How do you grip a protein surface where greasy and charged side chains sit side by side? On 3-oxo-tetronate 4-phosphate decarboxylase from an uncultured Intestinimonas species, the site in question combines an acidic loop with a helix that mixes leucines and charged residues. A nanobody has to cover the hydrocarbon while leaving the polar groups with partners or access to water. Every structure and binding effect described here is computed, and none has been measured.

The target sequence: MKYMPERRLFCELGRRMWEKGWVAANDGNLSMRVESGQLLVTPAGVSKGFMTPDMILLLDASGEPLDPGSPWVPSSELLLHLRCYELHGEINGVCHAHPPYATAFACARLPIDVPILGETLMSLGPVPCAPYARTGTPALALVAAPLLAKYNGVLLANHGAVTLGSDLQAAYLRMETLEHTARIHLNTRLLGGGVSLTSEEAAELR

The starting nanobody, numbered sequentially rather than by an antibody scheme: EVQLVESGGGVVQPGGSLRLSCVASRITVANSLNAWYRQTPGNQRDWLATIGVRGRTYYADSVKGRFTVSRDNAKNTVYLQMNSLRPEDTALYYCRDSWINYWGQGTLVTVSS

The predicted pose of the binder on its target:
Amino acid sequence: MKYMPERRLFCELGRRMWEKGWVAANDGNLSMRVESGQLLVTPAGVSKGFMTPDMILLLDASGEPLDPGSPWVPSSELLLHLRCYELHGEINGVCHAHPPYATAFACARLPIDVPILGETLMSLGPVPCAPYARTGTPALALVAAPLLAKYNGVLLANHGAVTLGSDLQAAYLRMETLEHTARIHLNTRLLGGGVSLTSEEAAELR
Amino acid sequence: EVQLVESGGGVVQPGGSLRLSCVASRITVANSLNAWYRQTPGNQRDWLATIGVRGRTYYADSVKGRFTVSRDNAKNTVYLQMNSLRPEDTALYYCRDSWINYWGQGTLVTVSS
């Protein structure tokens, strides 16, 4: 089976996402760009905490499965992942999940774009919220595309979040940062609001 | 109704060239992910090339350097330029739009002396 080390990484990251509570039931999906624009993607209808390497699908650059004997089908949100790769030549990993704190901002249709944390500014940057579109449709990819072209992480209104990376692990770690940051932002609002870094303080991190 | 119509197939000698066209109607190729596949009897369709929304192209190893996918948005047409053709390139060639998961009917290419 091709890409066994990569397939094992999908399974480890899926388990971590499930343990962290970012996914429930069959939601969430990961993808990785490999040779010749081909993709590895998580299956539809499977808990991401219970994946085995054979459940990860190898697709051509247009999203067709290359392993015709596999009983598994690609994620129902494959079009969102394909759009991300078409927007960026340097991106080789996409993570989509429903982490509770980031998703709460998405359901409120609020961005996470105030620089109260230096590590967020350096690794993730601001995270805008894309307009609402129905999940599993081309429309979702189209409304998110302008933001996905410019930002490393994007909230999807009333749905969840997407992060992009130079590889799959980088995309996953950005989702960790996004959720951690969202939780801190929510908590600072309970304390009367966060204090932004000054322009001078932020510039020192660039 | 949506249509993808391939044309430009035919008989060509080894080493020759052909340019295939895929004309779309009722959909716009400009904002789509378009691809070419080929199929020989008794076999699965083989992916050859993909052109994305921003014009990035991807190729299967078997055709890289010989085939070029391109798109003319004004004519709503996707092309496959095939150079240095070999007998093993003999196949039925299909155009596909991944956004709507639609396949054309195919155009036959025969490479023989």
């Amino acid at each position: 089976m091709k890409y066994m080390p990569e397939r094992r990484l999908f399974c480890e990251l899926g388990r971590r996402m499930w343990e962290k509570g970012w996914v429930a039931a069959n939601d969430g999906n990961l993808s990785m760009r490999v040779e010749s624009g081909q993709l590895l993607v998580t299956p539809a209808g499977v808990s991401k905490g219970f994946m085995t390497p054979d459940m990860i699908l190898l697709l051509d650059a247009s999203g067709e499965p290359l392993d015709p004997g596999s009983p598994w089908v690609p994620s129902s949100e494959l079009l969102l992942h394909l759009r991300c790769y078409e927007l960026h030549g340097e991106i080789n990993g996409v993570c989509h999940a429903h982490p509770p704190y980031a998703t709460a901002f998405a359901c409120a249709r609020l961005p996470i774009d105030v620089p109260i944390l230096g590590e967020t500014l350096m690794s993730l940057g601001p995270v805008p919220c894309a307009p609402y579109a129905r999940t599993g449709t081309p429309a979702l990819a189209l409304v998110a595309a302008p933001l996905l072209a410019k930002y490393n992480g994007v909230l999807l209104a009333n749905h969840g979040a997407v992060t992009l990376g130079s590889d799959l692990q980088a995309a996953y770690l950005r989702m960790e940062t996004l959720e951690h940051t969202a939780r801190i932002h929510l908590n600072t609002r309970l304390l009367g609001g966060g204090v932004s870094l000054t322009s001078e303080e932020a510039a020192e991190l660039r | 109704e949506v249509q993808l119509v391939e044309s430009g197939g035919g008989v060509v000698q080894p080493g020759g060239s052909l340019r295939l066209s895929c004309v779309a109607s009722r959909i716009t190729v400009a904002n789509s992910l378009n691809a070419w596949y080929r199929q020989t009897p008794g076999n699965q369709r083989d992916w050859l090339a993909t052109i994305g929304v921003r014009g990035r192209t991807y190729y299967a190893d078997s055709v890289k350097g010989r085939f070029t996918v391109s798109r003319d948005n004004a004519k709503n047409t996707v092309y496959l330029q095939m150079n240095s053709l070999r007998p093993e390139d003999t196949a039925l060639y299909y155009c596909r739009d991944s956004w709507i998961n639609y396949w054309g009917q195919g155009t036959l290419v025969t490479v023989s002396s």

In the starting model, the nanobody's framework and its CDR2 and CDR3 loops gather around the target's D60–E64 loop, while all three CDRs touch the helix spanning L79–L87. Each mutant is compared with the parent sequence, meaning the best design up to that point.

L33Y, in CDR1, has a strongly negative predicted effect. The parent's leucine lies against target S62, L82 and E86, bridging loop and helix. With tyrosine, no reliable binding pose emerges, perhaps because a long, rigid ring cannot fit between the two.

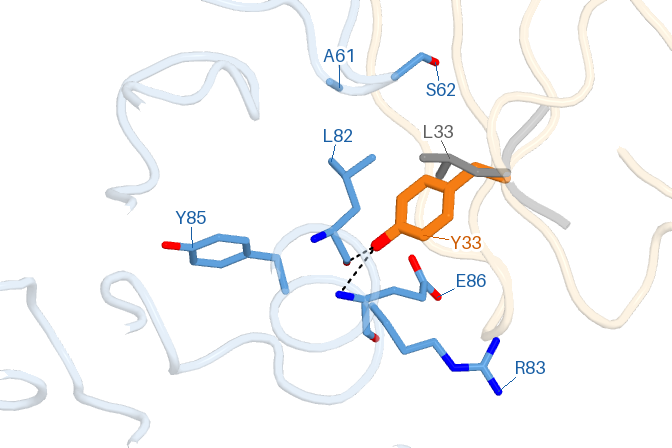
L33Y near target S62, L82 and E86, with the old side chain gray, the new one orange and target residues blue. Dashes in these pictures mark polar contacts in a single prediction; the text follows the consensus of the predictions, so the two can differ.

For S98P, in CDR3, the predicted effect is also sharply negative. Serine hydrogen-bonds to the backbone of target S62, whereas the mutant has no convincing placement. Proline removes both the hydroxyl and the backbone NH, and its ring may distort CDR3.

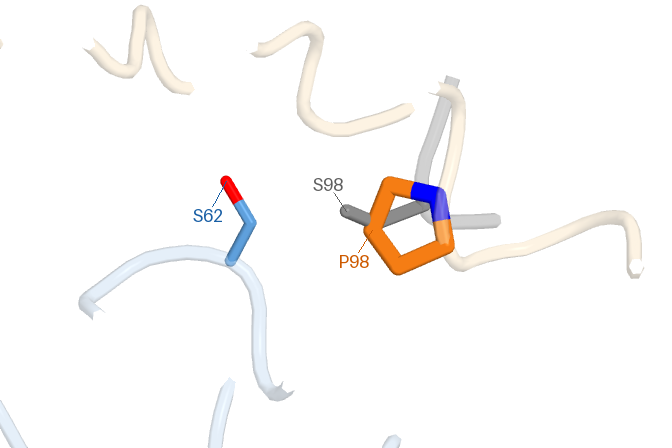
S98P beside target S62.

L33V+Y58F comes out heavily negative in the prediction. Valine shortens the leucine that bridges loop and helix. In CDR2, phenylalanine keeps the ring that rests on target S36, G37 and A61 but drops the hydroxyl that bonds to R33. The complex becomes uncertain, and this pair alone cannot tell us which replacement is responsible.

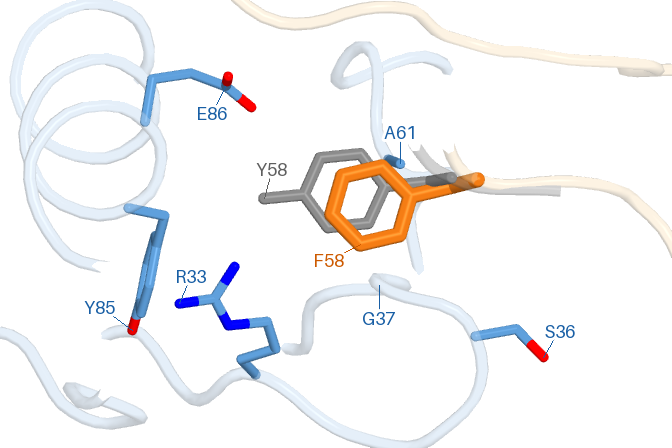
The Y58F replacement among target R33, S36, G37 and A61.

The predicted effect of S98D is strongly negative. In place of serine's bond to the target S62 backbone, there is no dependable interface. Aspartate is larger and charged, so it may be hard to accommodate against an already acidic loop.

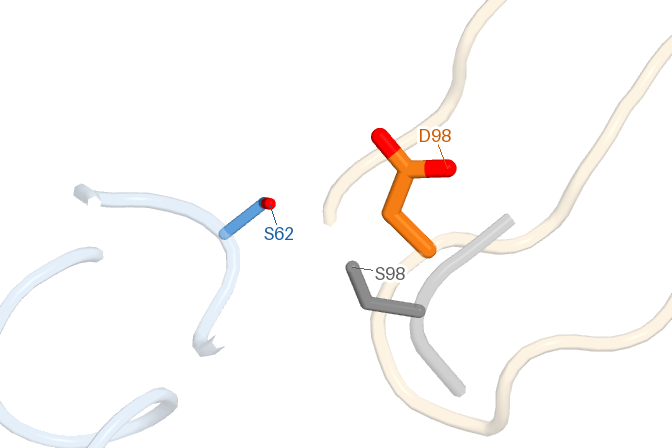
S98D next to target S62.

R96D, also in CDR3, has a large negative predicted effect. The arginine hydrogen-bonds to the backbone of target S62 and lies along E64, forming a salt bridge. Aspartate would turn that attraction into repulsion, which probably explains why the mutant finds no settled pose.

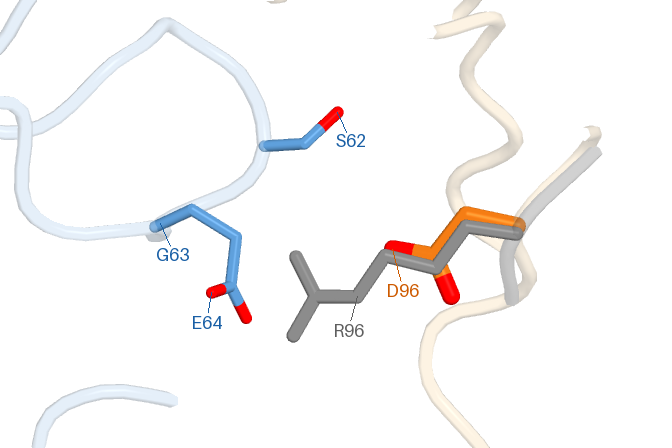
R96D overlaid on the earlier design's pose, with target S62, G63 and E64.

With N31D, in CDR1, the predicted effect is positive. Asparagine and aspartate both only graze target R83. Elsewhere, the nanobody's W99 leaves target L82 and gains contact with P138 and A141. A negative charge near R83 could be helpful, but no salt bridge appears, and the contacts do not clearly explain the gain. This mutant becomes the parent sequence.

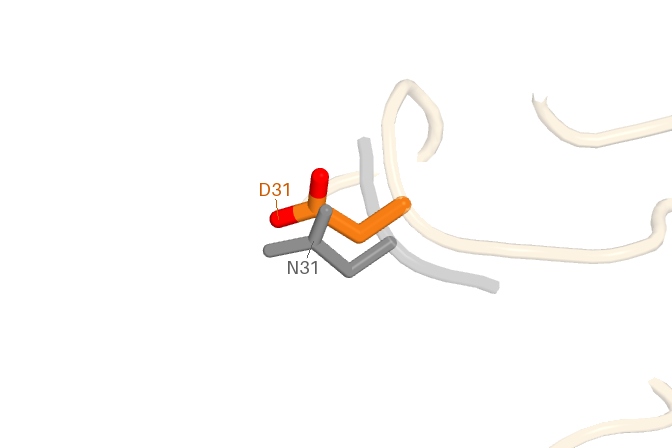
N31D, with no target residue near enough to be drawn.

T50N, in CDR2, yields a strongly negative prediction. Threonine touches target A61 and hydrogen-bonds to S62. Asparagine can make hydrogen bonds too, yet the mutant does not dock convincingly, suggesting that threonine's compact shape matters.

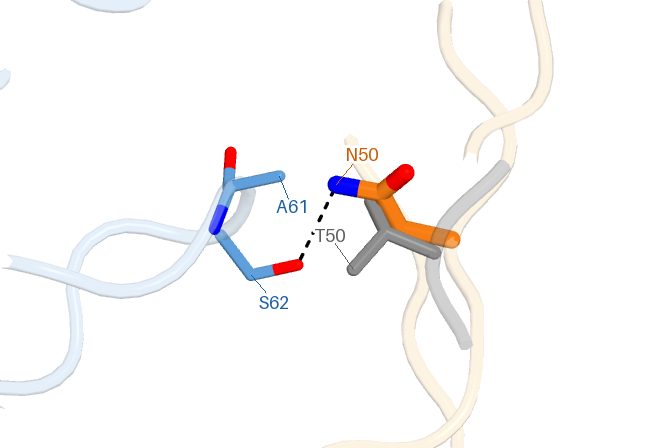
T50N alongside target A61 and S62.

The predicted effect of T50Q+Y58N is likewise very negative. Glutamine puts a longer side chain where threonine meets target A61 and S62, and asparagine removes the ring covering S36, G37 and A61. Either could account for the lack of a credible complex.

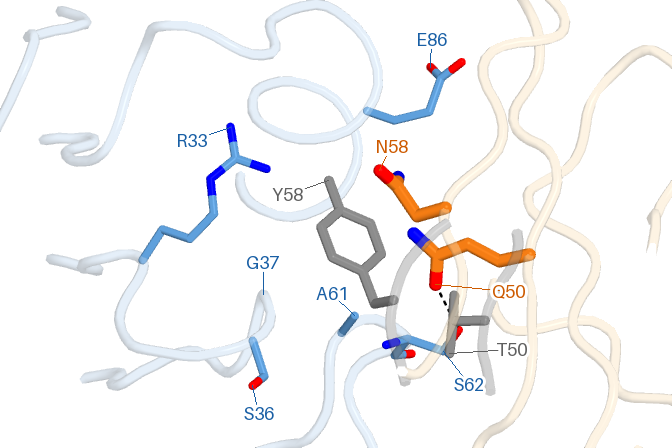
T50Q+Y58N with target R33, S36, G37, A61 and S62.

For Y58V+R96Y, the prediction is again deeply negative. Valine gives up the broad ring at position 58 and its bond to target R33, while tyrosine at 96 cannot reproduce the salt bridge to E64. No trustworthy pose remains, and the two losses cannot be separated.

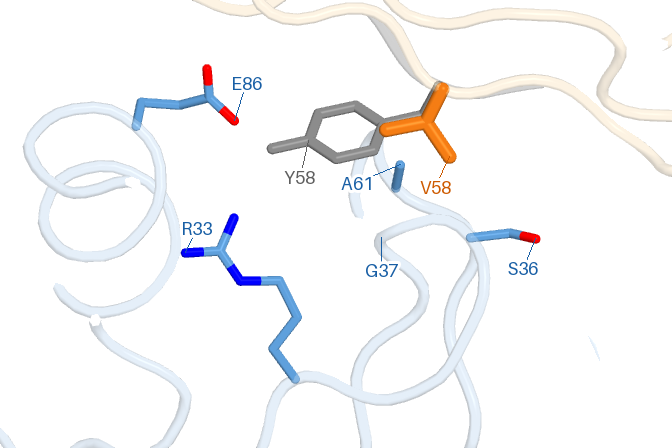
Y58V overlaid on the earlier design's pose, near target R33, S36, G37 and A61.

R56Y, in CDR2, has a strongly negative predicted effect. The arginine reaches the end of the target helix, hydrogen-bonding to the backbone of E86 and touching G89. Helix ends expose carbonyl oxygens that suit a flexible, positive donor. Tyrosine may be a poor substitute there, as its binding pose is unresolved.

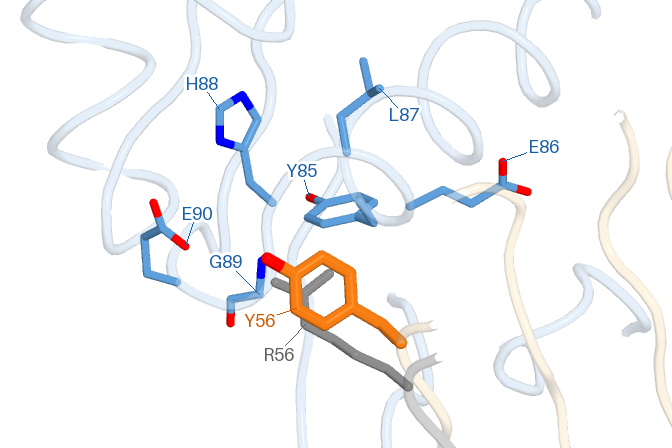
R56Y near target Y85, E86, L87 and G89.

S98N is markedly negative in its predicted effect. Serine both touches target S62 and bonds to its backbone, while the asparagine mutant cannot be placed with confidence. Since asparagine is neutral, charge alone seems unlikely to explain this position's sensitivity. Space may simply be tight.

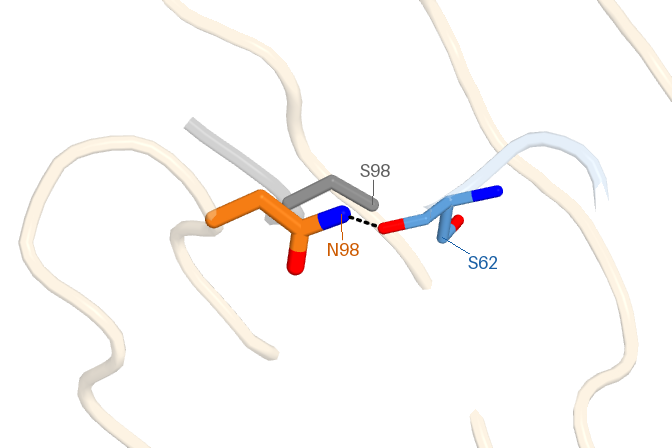
S98N beside target S62.

T50L brings a large negative predicted effect. Leucine could in principle cover target A61, but it is bulkier than threonine and cannot hydrogen-bond to S62. As with asparagine and glutamine here, no firm pose results, consistent with a need for something small.

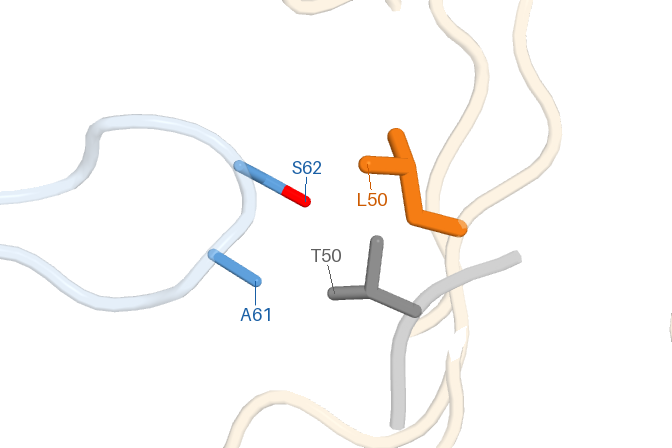
T50L next to target A61 and S62.

For W99F, in CDR3, the predicted effect is positive. In the parent, tryptophan spreads across target L79, R83, P138, A141 and L142. Phenylalanine sits on L82, R83 and E86 instead. The smaller ring appears to nestle better against the helix, where it can cover the leucine and the hydrocarbon stems of the charged residues. W99F joins N31D in the parent sequence.

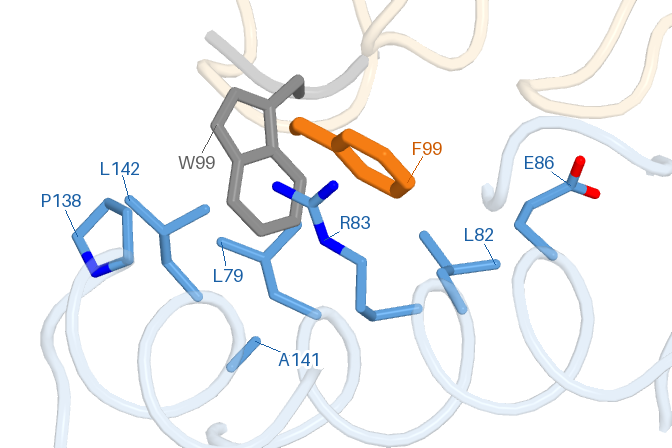
W99F with target L79, L82, R83, E86, P138, A141 and L142.

Y58F+S98A has a positive predicted effect. Phenylalanine keeps the contacts with target S36, G37 and A61 but loses the hydrogen bond to R33. Alanine still touches S62, without bonding to its backbone. Both hydroxyls are thus dispensable in this model, perhaps because their bonds barely repay the cost of shedding water. Neither replacement can take the credit alone, and both are carried forward. The result also casts suspicion on valine in L33V+Y58F, although that mutant had a different parent.

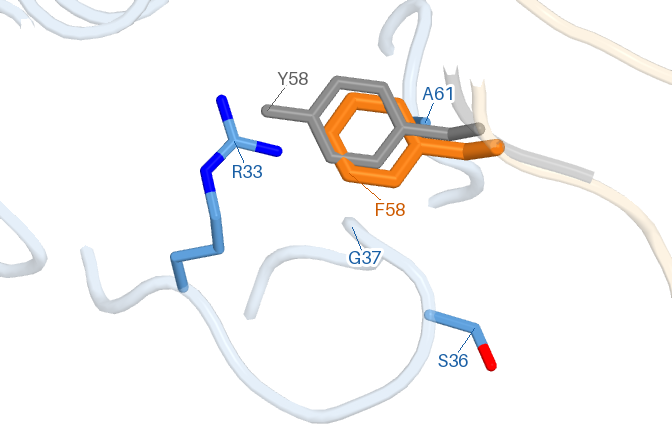
The Y58F replacement against target R33, S36, G37 and A61.

The predicted effect of T28S, in CDR1, is essentially neutral. Neither threonine nor serine makes lasting contact with the target, so removing a methyl group probably has little to disturb. The parent sequence keeps T28.

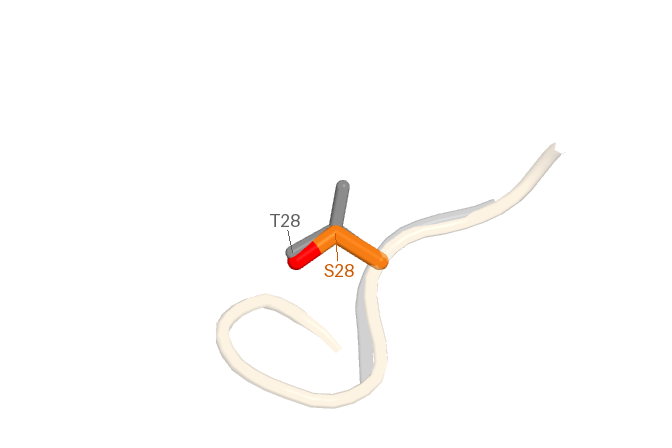
T28S, with no target residue within drawing range.

R96P produces a strongly negative predicted effect. Proline can supply neither the salt bridge to target E64 nor arginine's reach to the S62 backbone, and it may also reshape the base of CDR3. The pose is again uncertain, as with the other mutants lacking this arginine.

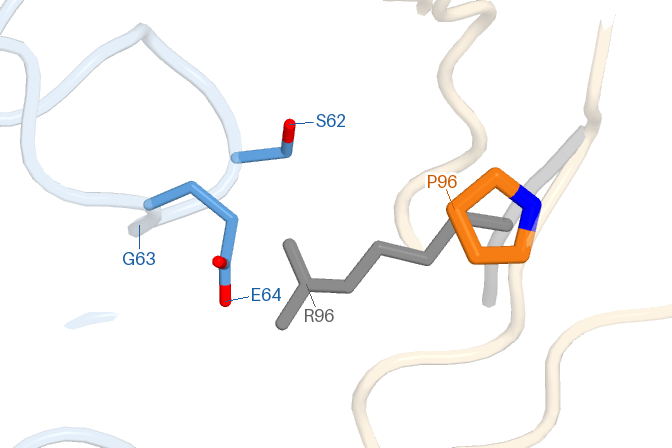
R96P overlaid on the earlier design's pose, beside target S62, G63 and E64.

With R54F, in CDR2, the predicted effect is severely negative. Arginine rests on target L87 and hydrogen-bonds to its backbone. A phenyl ring could cover the leucine but has no donor to offer, which may be why no well-defined complex forms.

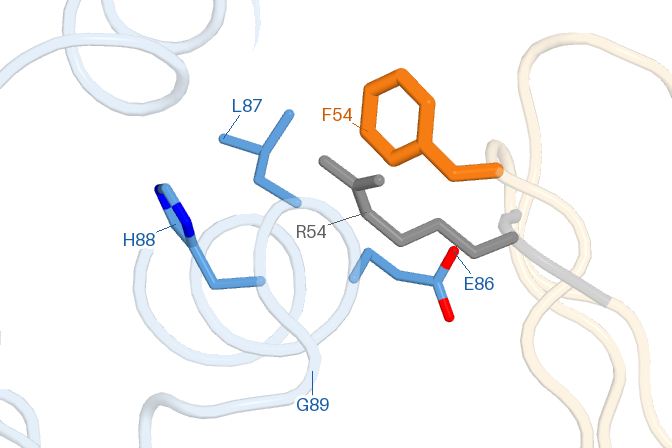
R54F near target E86, L87, H88 and G89.

The best design overall is N31D+Y58F+S98A+W99F. It is predicted to be far better than the starting nanobody, and its interface is modelled with confidence.

Its sequence: EVQLVESGGGVVQPGGSLRLSCVASRITVADSLNAWYRQTPGNQRDWLATIGVRGRTFYADSVKGRFTVSRDNAKNTVYLQMNSLRPEDTALYYCRDAFINYWGQGTLVTVSS

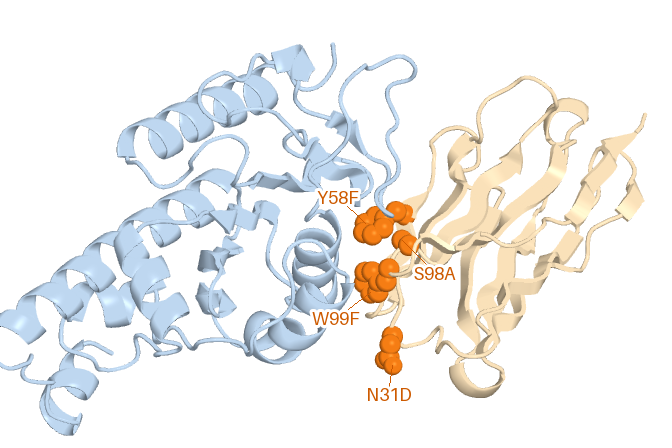
The final complex, with the target pale blue, the nanobody pale orange and side chains that differ from the start as orange spheres.

At the target's acidic loop, the predictions favor a close fit from the nanobody: R96 to pair with E64 and bond to the S62 backbone, a compact threonine at 50, and a very small residue at 98. The framework's Y37, W47 and W103 complete this contact, though none was varied. Leucine suits position 33, between loop and helix, and an aromatic ring at 58 covers target S36, G37 and A61 without needing a hydroxyl.

Along the helix, the predictions favor phenylalanine over tryptophan at nanobody position 99, with aspartate at 31 on the fringe. They also favor arginines at 54 and 56, which in the final model bond to the backbones of target L87 and Y85 respectively, even though R56 lies near the like charge of target R33. The replacements to avoid, by these calculations, are extra bulk at 33, 50 or 98, proline at 96 or 98, acids facing the acidic loop, and aromatic rings in place of the interface arginines.